Editing a nanobody against a Mur ligase domain

The starting design is a nanobody modelled against a Mur ligase N-terminal catalytic domain-containing protein from a Chloroflexota bacterium.

Target: MRLDELARGAGAVLEGDPEVEITGIAYDSRRVSPGDLFVAVHGLHVDGHHYVGDAVAKGAAAIALERRVEVPKGVAVLRMPSTRIGLAELSAEFYGPVR

Starting design: QVQLQESGGGLVQAGGSLRLSCAASGRTFSILQMGWFRQAPGKEREFVATVDWDDGSAVYADFVKGRFTLSRDNAKNMVYLQMNSLKPEDTAVYYCGAIVIDLDDPSGRVKFYWGQGTQVTVSS

Computed backbone of the complex, before any changes:
């Protein structure tokens, strides 16, 4: 799925290449696969925003963020007010056709 | 695979209340979030609310904050949406949605499942 289609479906602001191909969604930086959109979620004990560099190193094709953090040069970013809501909206959009 | 079964929809007058329920069933899955979307005729589906399965905290879309309360029951794999002070604008099909990890999938990628939807109609 193209990144711009995901961004529009989730109401996110896209920075970078709109034609990036997304092949999966990851929230855990330790389990990112090449082509994943990594969604940085601030959980109970871990804030995913601290692991953007790790996610990119594992092959994340794009990063979704709710606040400003350092992002490796040339990596597309989706910006949104809440990545908890965004994970739900992005997952619904990416997997929605199965209903 | 995961199946979601919704219940609790119906017809109610403006100012009234309804409680929606959704149960997740299936094998070899772990829930990350469960919640609700809605879709009115001729409109795009919109996010309503979601609850984090670990700590039970919920977040809501701006238009429903204060009127709706989302809660979960870990033991039953269920969520409940208590909808109070209903308005005609809340009329929609309400869909349960779940973000899960398939325990048989080593990639750690999330999956998403929809319920069938339950109609909520609010008369003025």
């Amino acid at each position: 799925m193209r990144l711009d289609e995901l961004a529009r479906g989730a109401g996110a602001v896209l920075e970078g290449d709109p034609e990036v191909e997304i092949t999966g969604i990851a929230y855990d930086s330790r389990r990112v696969s090449p082509g994943d959109l990594f969604v940085a979620v601030h959980g109970l004990h871990v804030d995913g925003h601290h692991y953007v560099g790790d996610a990119v190193a594992k092959g994340a094709a794009a990063i979704a963020l709710e606040r400003r953090v350092e992002v490796p040069k040339g990596v597309a970013v989706l910006r949104m007010p809440s990545t908890r809501i965004g994970l739900a909206e992005l997952s619904a959009e990416f997997y929605g056709p199965v209903r | 695979q995961v199946q979601l079964q919704e219940s609790g929809g119906g017809l109610v007058q403006a100012g009234g209340s309804l409680r929606l329920s959704c149960a997740a069933s299936g094998r070899t899955f772990s829930i990350l979030q469960m919640g609700w979307f809605r879709q009115a005729p001729g409109k795009e589906r919109e996010f309503v609310a979601t609850v984090d399965w670990d700590d039970g905290s919920a977040v809501y879309a701006d238009f429903v904050k204060g009127r709706f309360t989302l809660s979960r029951d870990n033991a039953k794999n269920m969520v409940y949406l208590q909808m109070n002070s209903l308005k005609p604008e809340d009329t929609a099909v309400y869909y349960c949605g779940a973000i899960v990890i398939d325990l048989d999938d080593p990639s750690g990628r999330v999956k998403f499942y929809w319920g069938q939807g339950t109609q909520v109609t609010v008369s003025s």

Numbering is sequential along each chain, not an antibody scheme. The nanobody lies along a target helix: Q33 in CDR1 and S57 in CDR2 hydrogen-bond to target R84, while framework F37, F47 and W114 cover target I85, A88, E89 and A92. CDR3 runs beside the target loop around I25 and reaches target Y95.

All structures and binding effects here come from computation, not experiment. Each mutant is built on the best design so far and compared with it, and only improvements carry forward. Edited positions always belong to the nanobody.

I99, in CDR3, rests against target L87 and A88. What does I99A do?

Result: The mutant is a poorer predicted binder. Alanine makes no steady contact, probably because it is too short to reach this nonpolar patch.

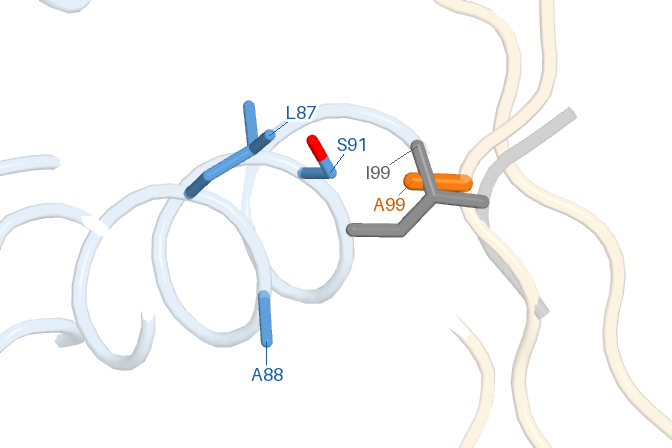
I99A near target L87, A88 and S91, with the old side chain gray, the new one orange and target residues blue. The close-ups each come from a single predicted structure, whose polar contacts are dashed; a bond that most other predictions lack is treated as absent in the text.

S107, in CDR3, only grazes target R31 and S33. How does S107R fare?

Result: Predicted binding is about the same. Arginine merely brushes the same residues, which suggests a position too peripheral for added length or charge to matter.

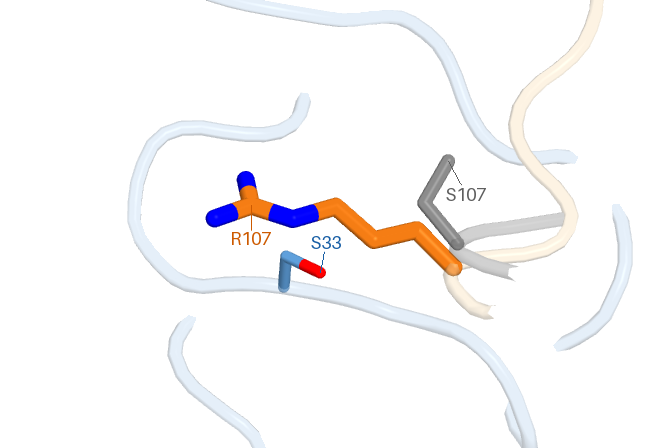
S107R beside target S33.

K111, in CDR3, lightly touches target Y95. What follows from K111Y?

Result: The predicted effect is neutral. The new ring does pack against target Y95, but that contact evidently adds little.

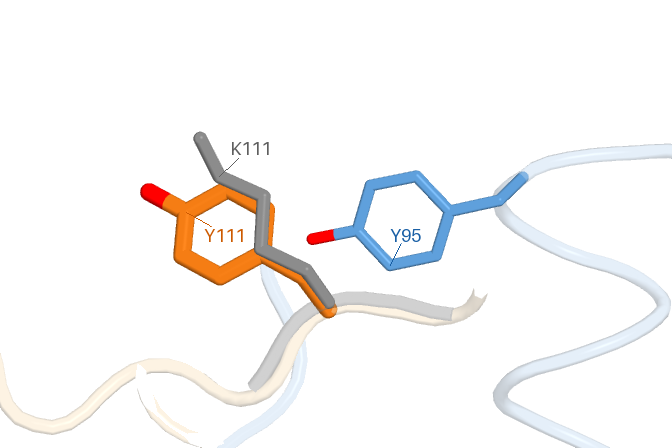
K111Y beside target Y95.

R109, in CDR3, lies against target G24 and forms a salt bridge with target D36. What happens with R109L?

Result: The mutant is predicted to bind far more weakly. Leucine still meets target G24, but the salt bridge goes, and nanobody F47 loses touch with target A88. This loop surface seems to favor arginine's polar tip over hydrocarbon alone.

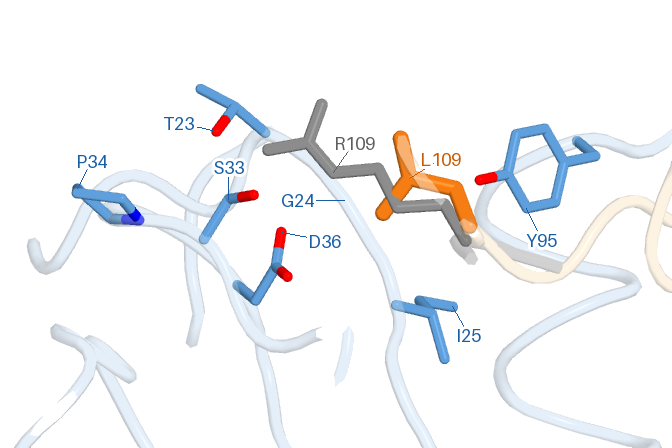
R109L among target T23, G24 and D36.

T50, in CDR2, just reaches target R84. What is the effect of T50Y?

Result: The predicted effect is strongly negative. Tyrosine packs on target R84 and I85, and nanobody D55 gains a salt bridge to that arginine. However, nanobody F47 leaves target A88, and W114 shifts from target A92 to P97. The bulky ring may pry the framework off the helix.

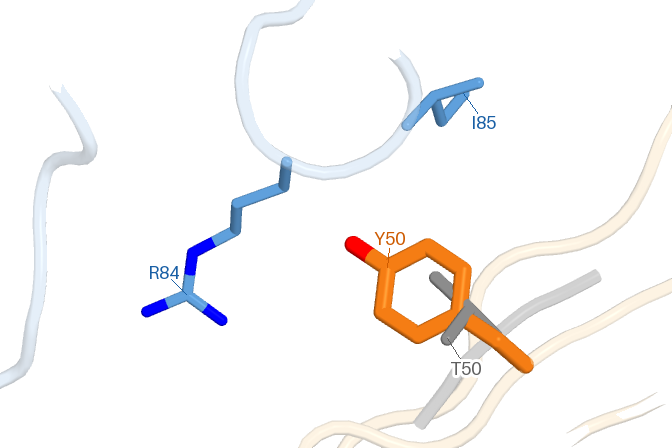
T50Y beside target R84 and I85.

D55, in CDR2, skims target L44, while F112, in CDR3, nestles against target S91, A92 and Y95. How does D55I + F112W compare?

Result: It is a poorer predicted binder. Isoleucine packs on target L44, and tryptophan keeps phenylalanine's partners, so the contacts do not explain the decline. Either edit could be responsible.

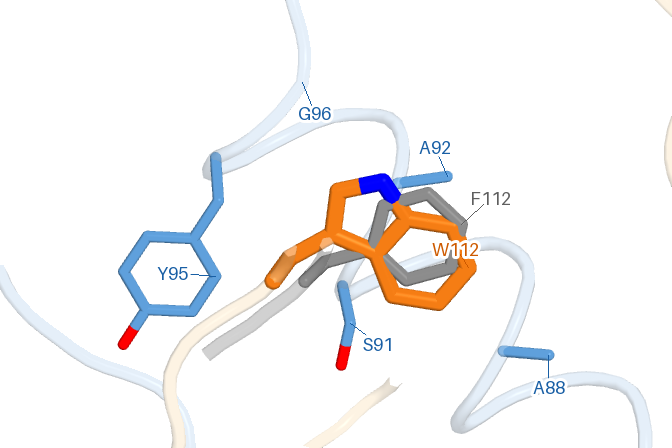
F112W near target S91, A92 and Y95.

Q33 hydrogen-bonds to the backbone of target R84, and F112 covers target S91, A92 and Y95. What does Q33T + F112T do?

Result: Predicted binding is much weaker. T33 has no steady contact, T112 misses target A92, and nanobody V110 loses its backbone hydrogen bond to target Y95. Both replacements may be too short, though their effects cannot be separated.

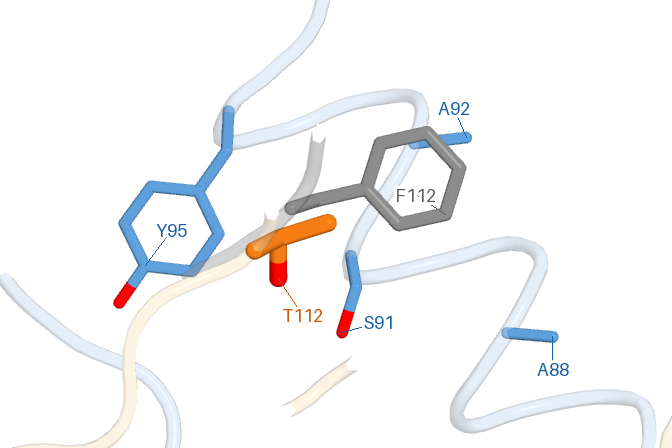
F112T near target S91, A92 and Y95.

In CDR3, S107 brushes target R31 and S33, R109 pairs with target D36, and F112 sits on the helix. What comes of S107D + R109P + F112Y?

Result: The predicted effect is negative. Aspartate only grazes target R31, tyrosine keeps phenylalanine's contacts, and proline gives up target G24 and D36. Nanobody P106 gains a backbone hydrogen bond to target R31, and W114 reaches target P97. Losing the arginine plausibly outweighs these gains, but no edit is isolated.

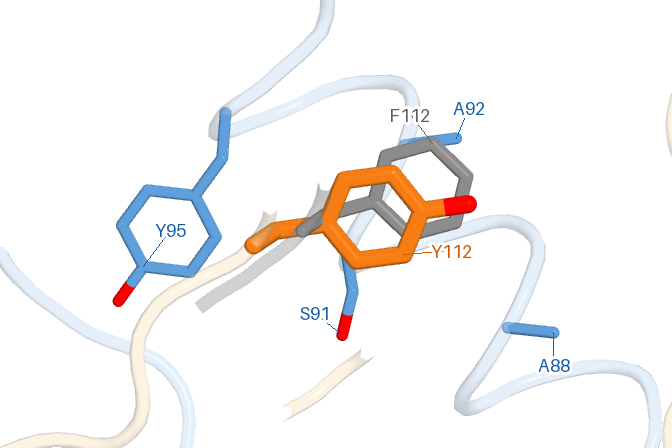
F112Y near target S91, A92 and Y95.

S57 hydrogen-bonds to target R84, and I99 contacts target L87 and A88. How does S57R + I99V fare?

Result: This mutant is predicted to bind more tightly and becomes the best design so far. R57 packs on target R84 despite their like charges, and valine retains target L87. Nanobody Q33 adds packing on target L87 and a hydrogen bond to the backbone of target A88, while D55 forms a salt bridge with target R84. Valine may leave Q33 more room while keeping the contact that alanine lost, but the credit belongs to the pair.

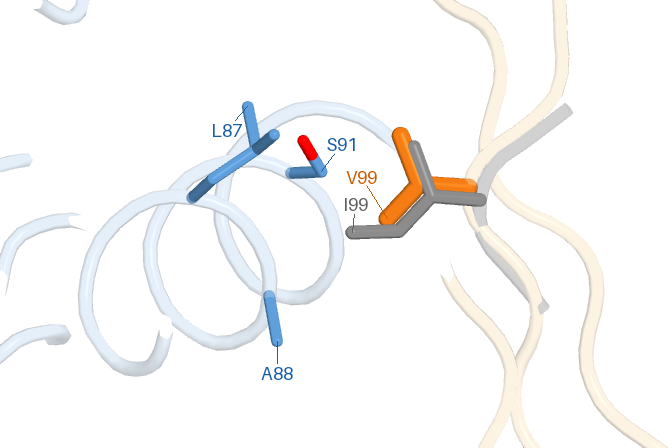
I99V near target L87, A88 and S91.

V110, in CDR3, packs on target I25, pairs with it backbone to backbone, and makes a backbone hydrogen bond to target Y95. What does V110T change?

Result: The mutant is a poorer predicted binder. Threonine still hydrogen-bonds to both residues but no longer packs on target I25. Nanobody K111 also loses its packing on target Y95, although framework R45 gains a salt bridge to target E93. Since threonine resembles valine in shape, the site probably prefers a nonpolar side chain.

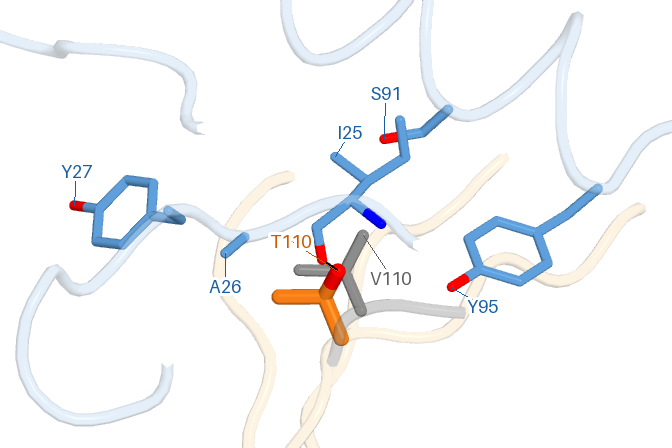
V110T near target I25 and Y95.

D52, in CDR2, forms a salt bridge with target R84. R109 now hydrogen-bonds to target T23 as well as engaging target G24 and D36. What happens with D52E + R109L?

Result: The predicted effect is large and negative. Glutamate preserves its salt bridge, whereas leucine keeps only target G24, and nanobody K111 slips off target Y95. R109L is the likely cause, given its earlier effect alone.

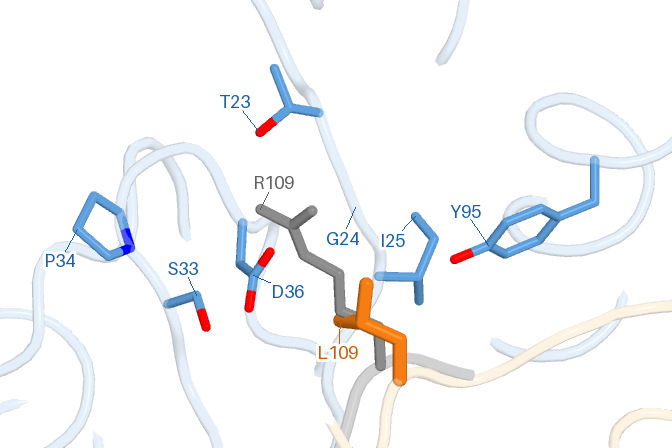
R109L among target T23, G24 and D36.

I101, in CDR3, has no steady target contact in the best design so far. What does I101Y do?

Result: The mutant is a better predicted binder, and the edit carries forward. Tyrosine only skims target Y27, D28 and R31. A ring with a hydroxyl may suit this partly charged surface, but such light contacts do not fully explain the gain.

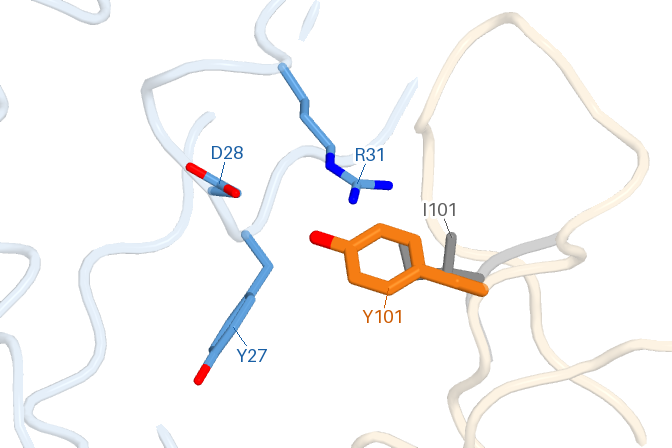
I101Y near target Y27, D28 and R31.

Q33 hydrogen-bonds to the backbone of target R84 and A88, R109 engages target G24, P34 and D36, and V110 holds target I25 and Y95. How does Q33N + R109P + V110A compare?

Result: It is a far poorer predicted binder. The model cannot place it reliably, so its contacts are unknown. Altering several anchors together probably removes too much support.

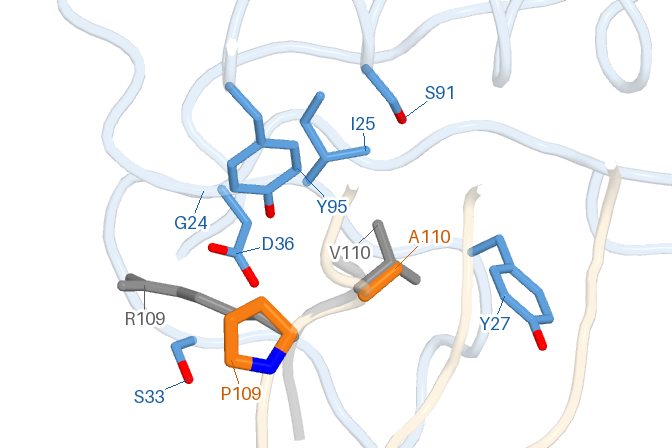
R109P + V110A near target G24, I25, D36 and Y95.

D52 pairs with target R84, L103 in CDR3 has no steady contact, and K111 lies on target Y95. What follows from D52N + L103D + K111F?

Result: The predicted effect is positive, making this the best design so far. Asparagine packs on target R84 without the salt bridge, D103 stays clear of the target, and phenylalanine rests on target Y95. Nanobody D54 now packs on target L44 and hydrogen-bonds to its backbone, while R109 stops packing on target D36. CDR2 may settle more favorably, but no single edit can be credited.

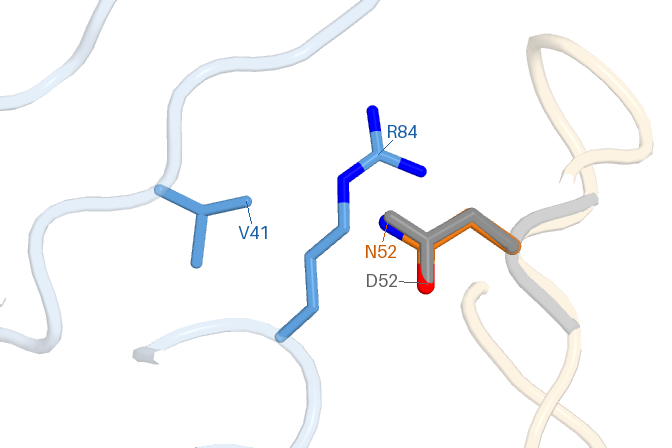
D52N beside target V41 and R84.

F111 packs against target Y95. What is the effect of F111M?

Result: Predicted binding is essentially unchanged, so phenylalanine stays. Methionine keeps the contact, and nanobody Y101, R109 and V110 add contacts with target D28, D36 and A26, respectively, to no clear benefit. Position 111 appears not to need a ring.

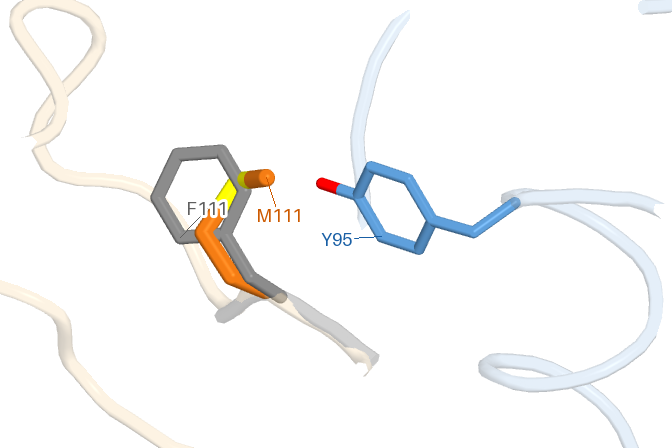
F111M beside target Y95.

N52 lies against target R84, V99 against target L87, and G108 in CDR3 grazes target R31. What does N52Y + V99L + G108K do?

Result: The mutant is predicted to bind much more weakly. Tyrosine hydrogen-bonds to the backbone of target R84 and leucine keeps target L87, but nanobody Q33 loses its hold on target R84, L87 and A88. Lysine also puts a positive charge beside target R31. Crowding of Q33, charge repulsion or both may be responsible.

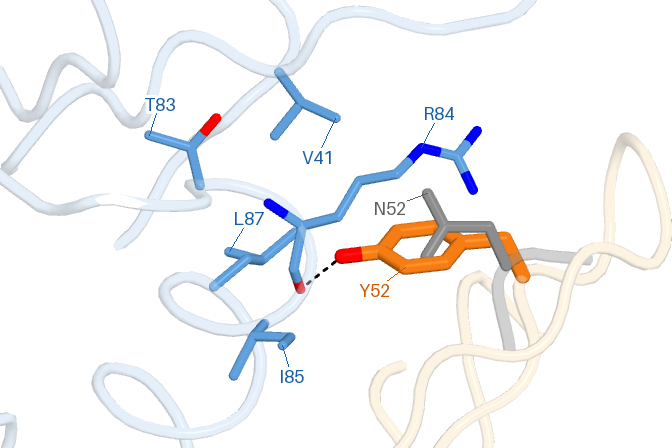
N52Y near target R84, I85 and L87.

N52 contacts target R84, V110 grips target I25 and Y95, and F111 leans on that same tyrosine. How does N52D + V110A + F111P fare?

Result: It is a much poorer predicted binder. Aspartate restores the salt bridge to target R84, but nanobody D54 leaves target L44. Alanine keeps only the backbone pairing with target I25, and proline hardly reaches target Y95. A loosened CDR3 is a likely contributor, though the edits are not separated.

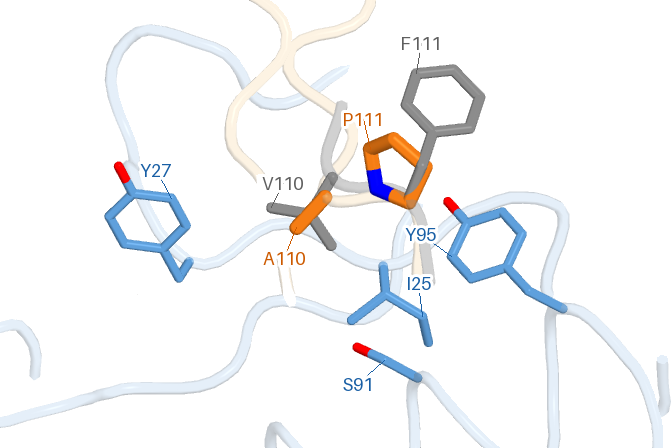
V110A + F111P near target I25 and Y95.

D55 packs on target L44 and forms a salt bridge with target R84, while R109 hydrogen-bonds to the backbone of target T23. What happens with D55N + R109S?

Result: The predicted effect is strongly negative, and no reliable binding arrangement emerges. Losing a charge at one end of the interface and a long polar side chain at the other may account for this, though neither can be singled out.

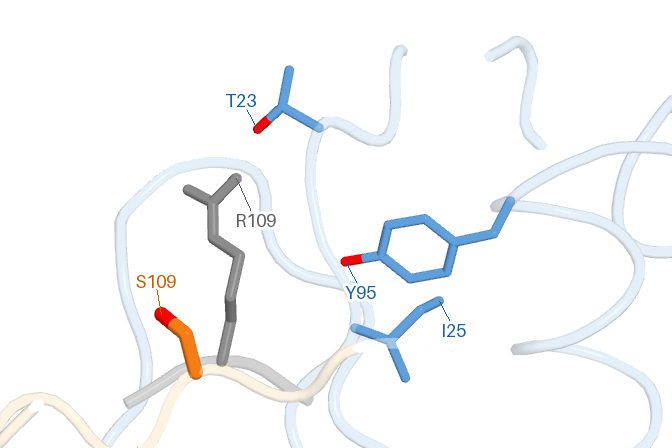
R109S near target T23, I25 and Y95, with the mutant overlaid on the earlier design's pose.

The overall best design carries D52N + S57R + I99V + I101Y + L103D + K111F. It is a far better predicted binder than the start, and its interface is modelled with confidence.

Final design: QVQLQESGGGLVQAGGSLRLSCAASGRTFSILQMGWFRQAPGKEREFVATVNWDDGRAVYADFVKGRFTLSRDNAKNMVYLQMNSLKPEDTAVYYCGAVVYDDDDPSGRVFFYWGQGTQVTVSS

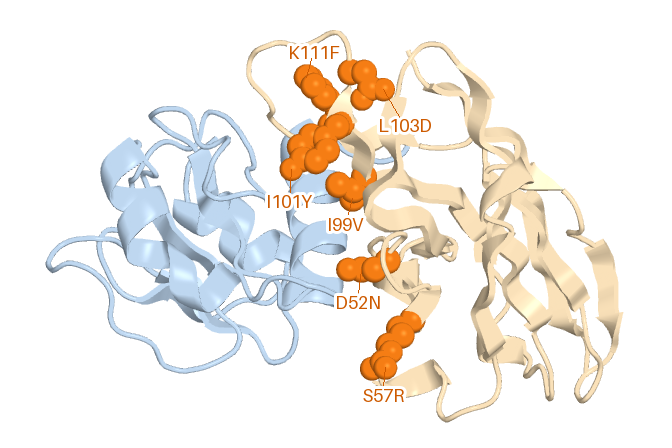
The final complex, with the target pale blue, the nanobody pale orange and side chains that differ from the start as orange spheres.

The predictions favor close nonpolar cover of the target helix from I85 to Y95, supplied by nanobody F37, F47, F112 and W114, with a medium-sized branched residue such as valine at 99. Polar residues flank this cover: nanobody Q33 reaches the helix backbone, N52, D54 and D55 surround target R84 and L44, and R45 pairs with target E93.

Along the target loop from T23 to D36, they favor nonpolar valine at nanobody position 110, tyrosine at 101 and arginine at 109, whose polar partners vary between designs. Positions 107 and 111 tolerate the replacements tested alone.

They disfavor a bulky ring at 50, alanine at 99, leucine at 109 and threonine at 110. Combinations that shorten Q33 or remove the charge of D55 also fare poorly, with less certain blame. Added contacts are not enough to improve predicted binding, especially when they come at the expense of existing anchors.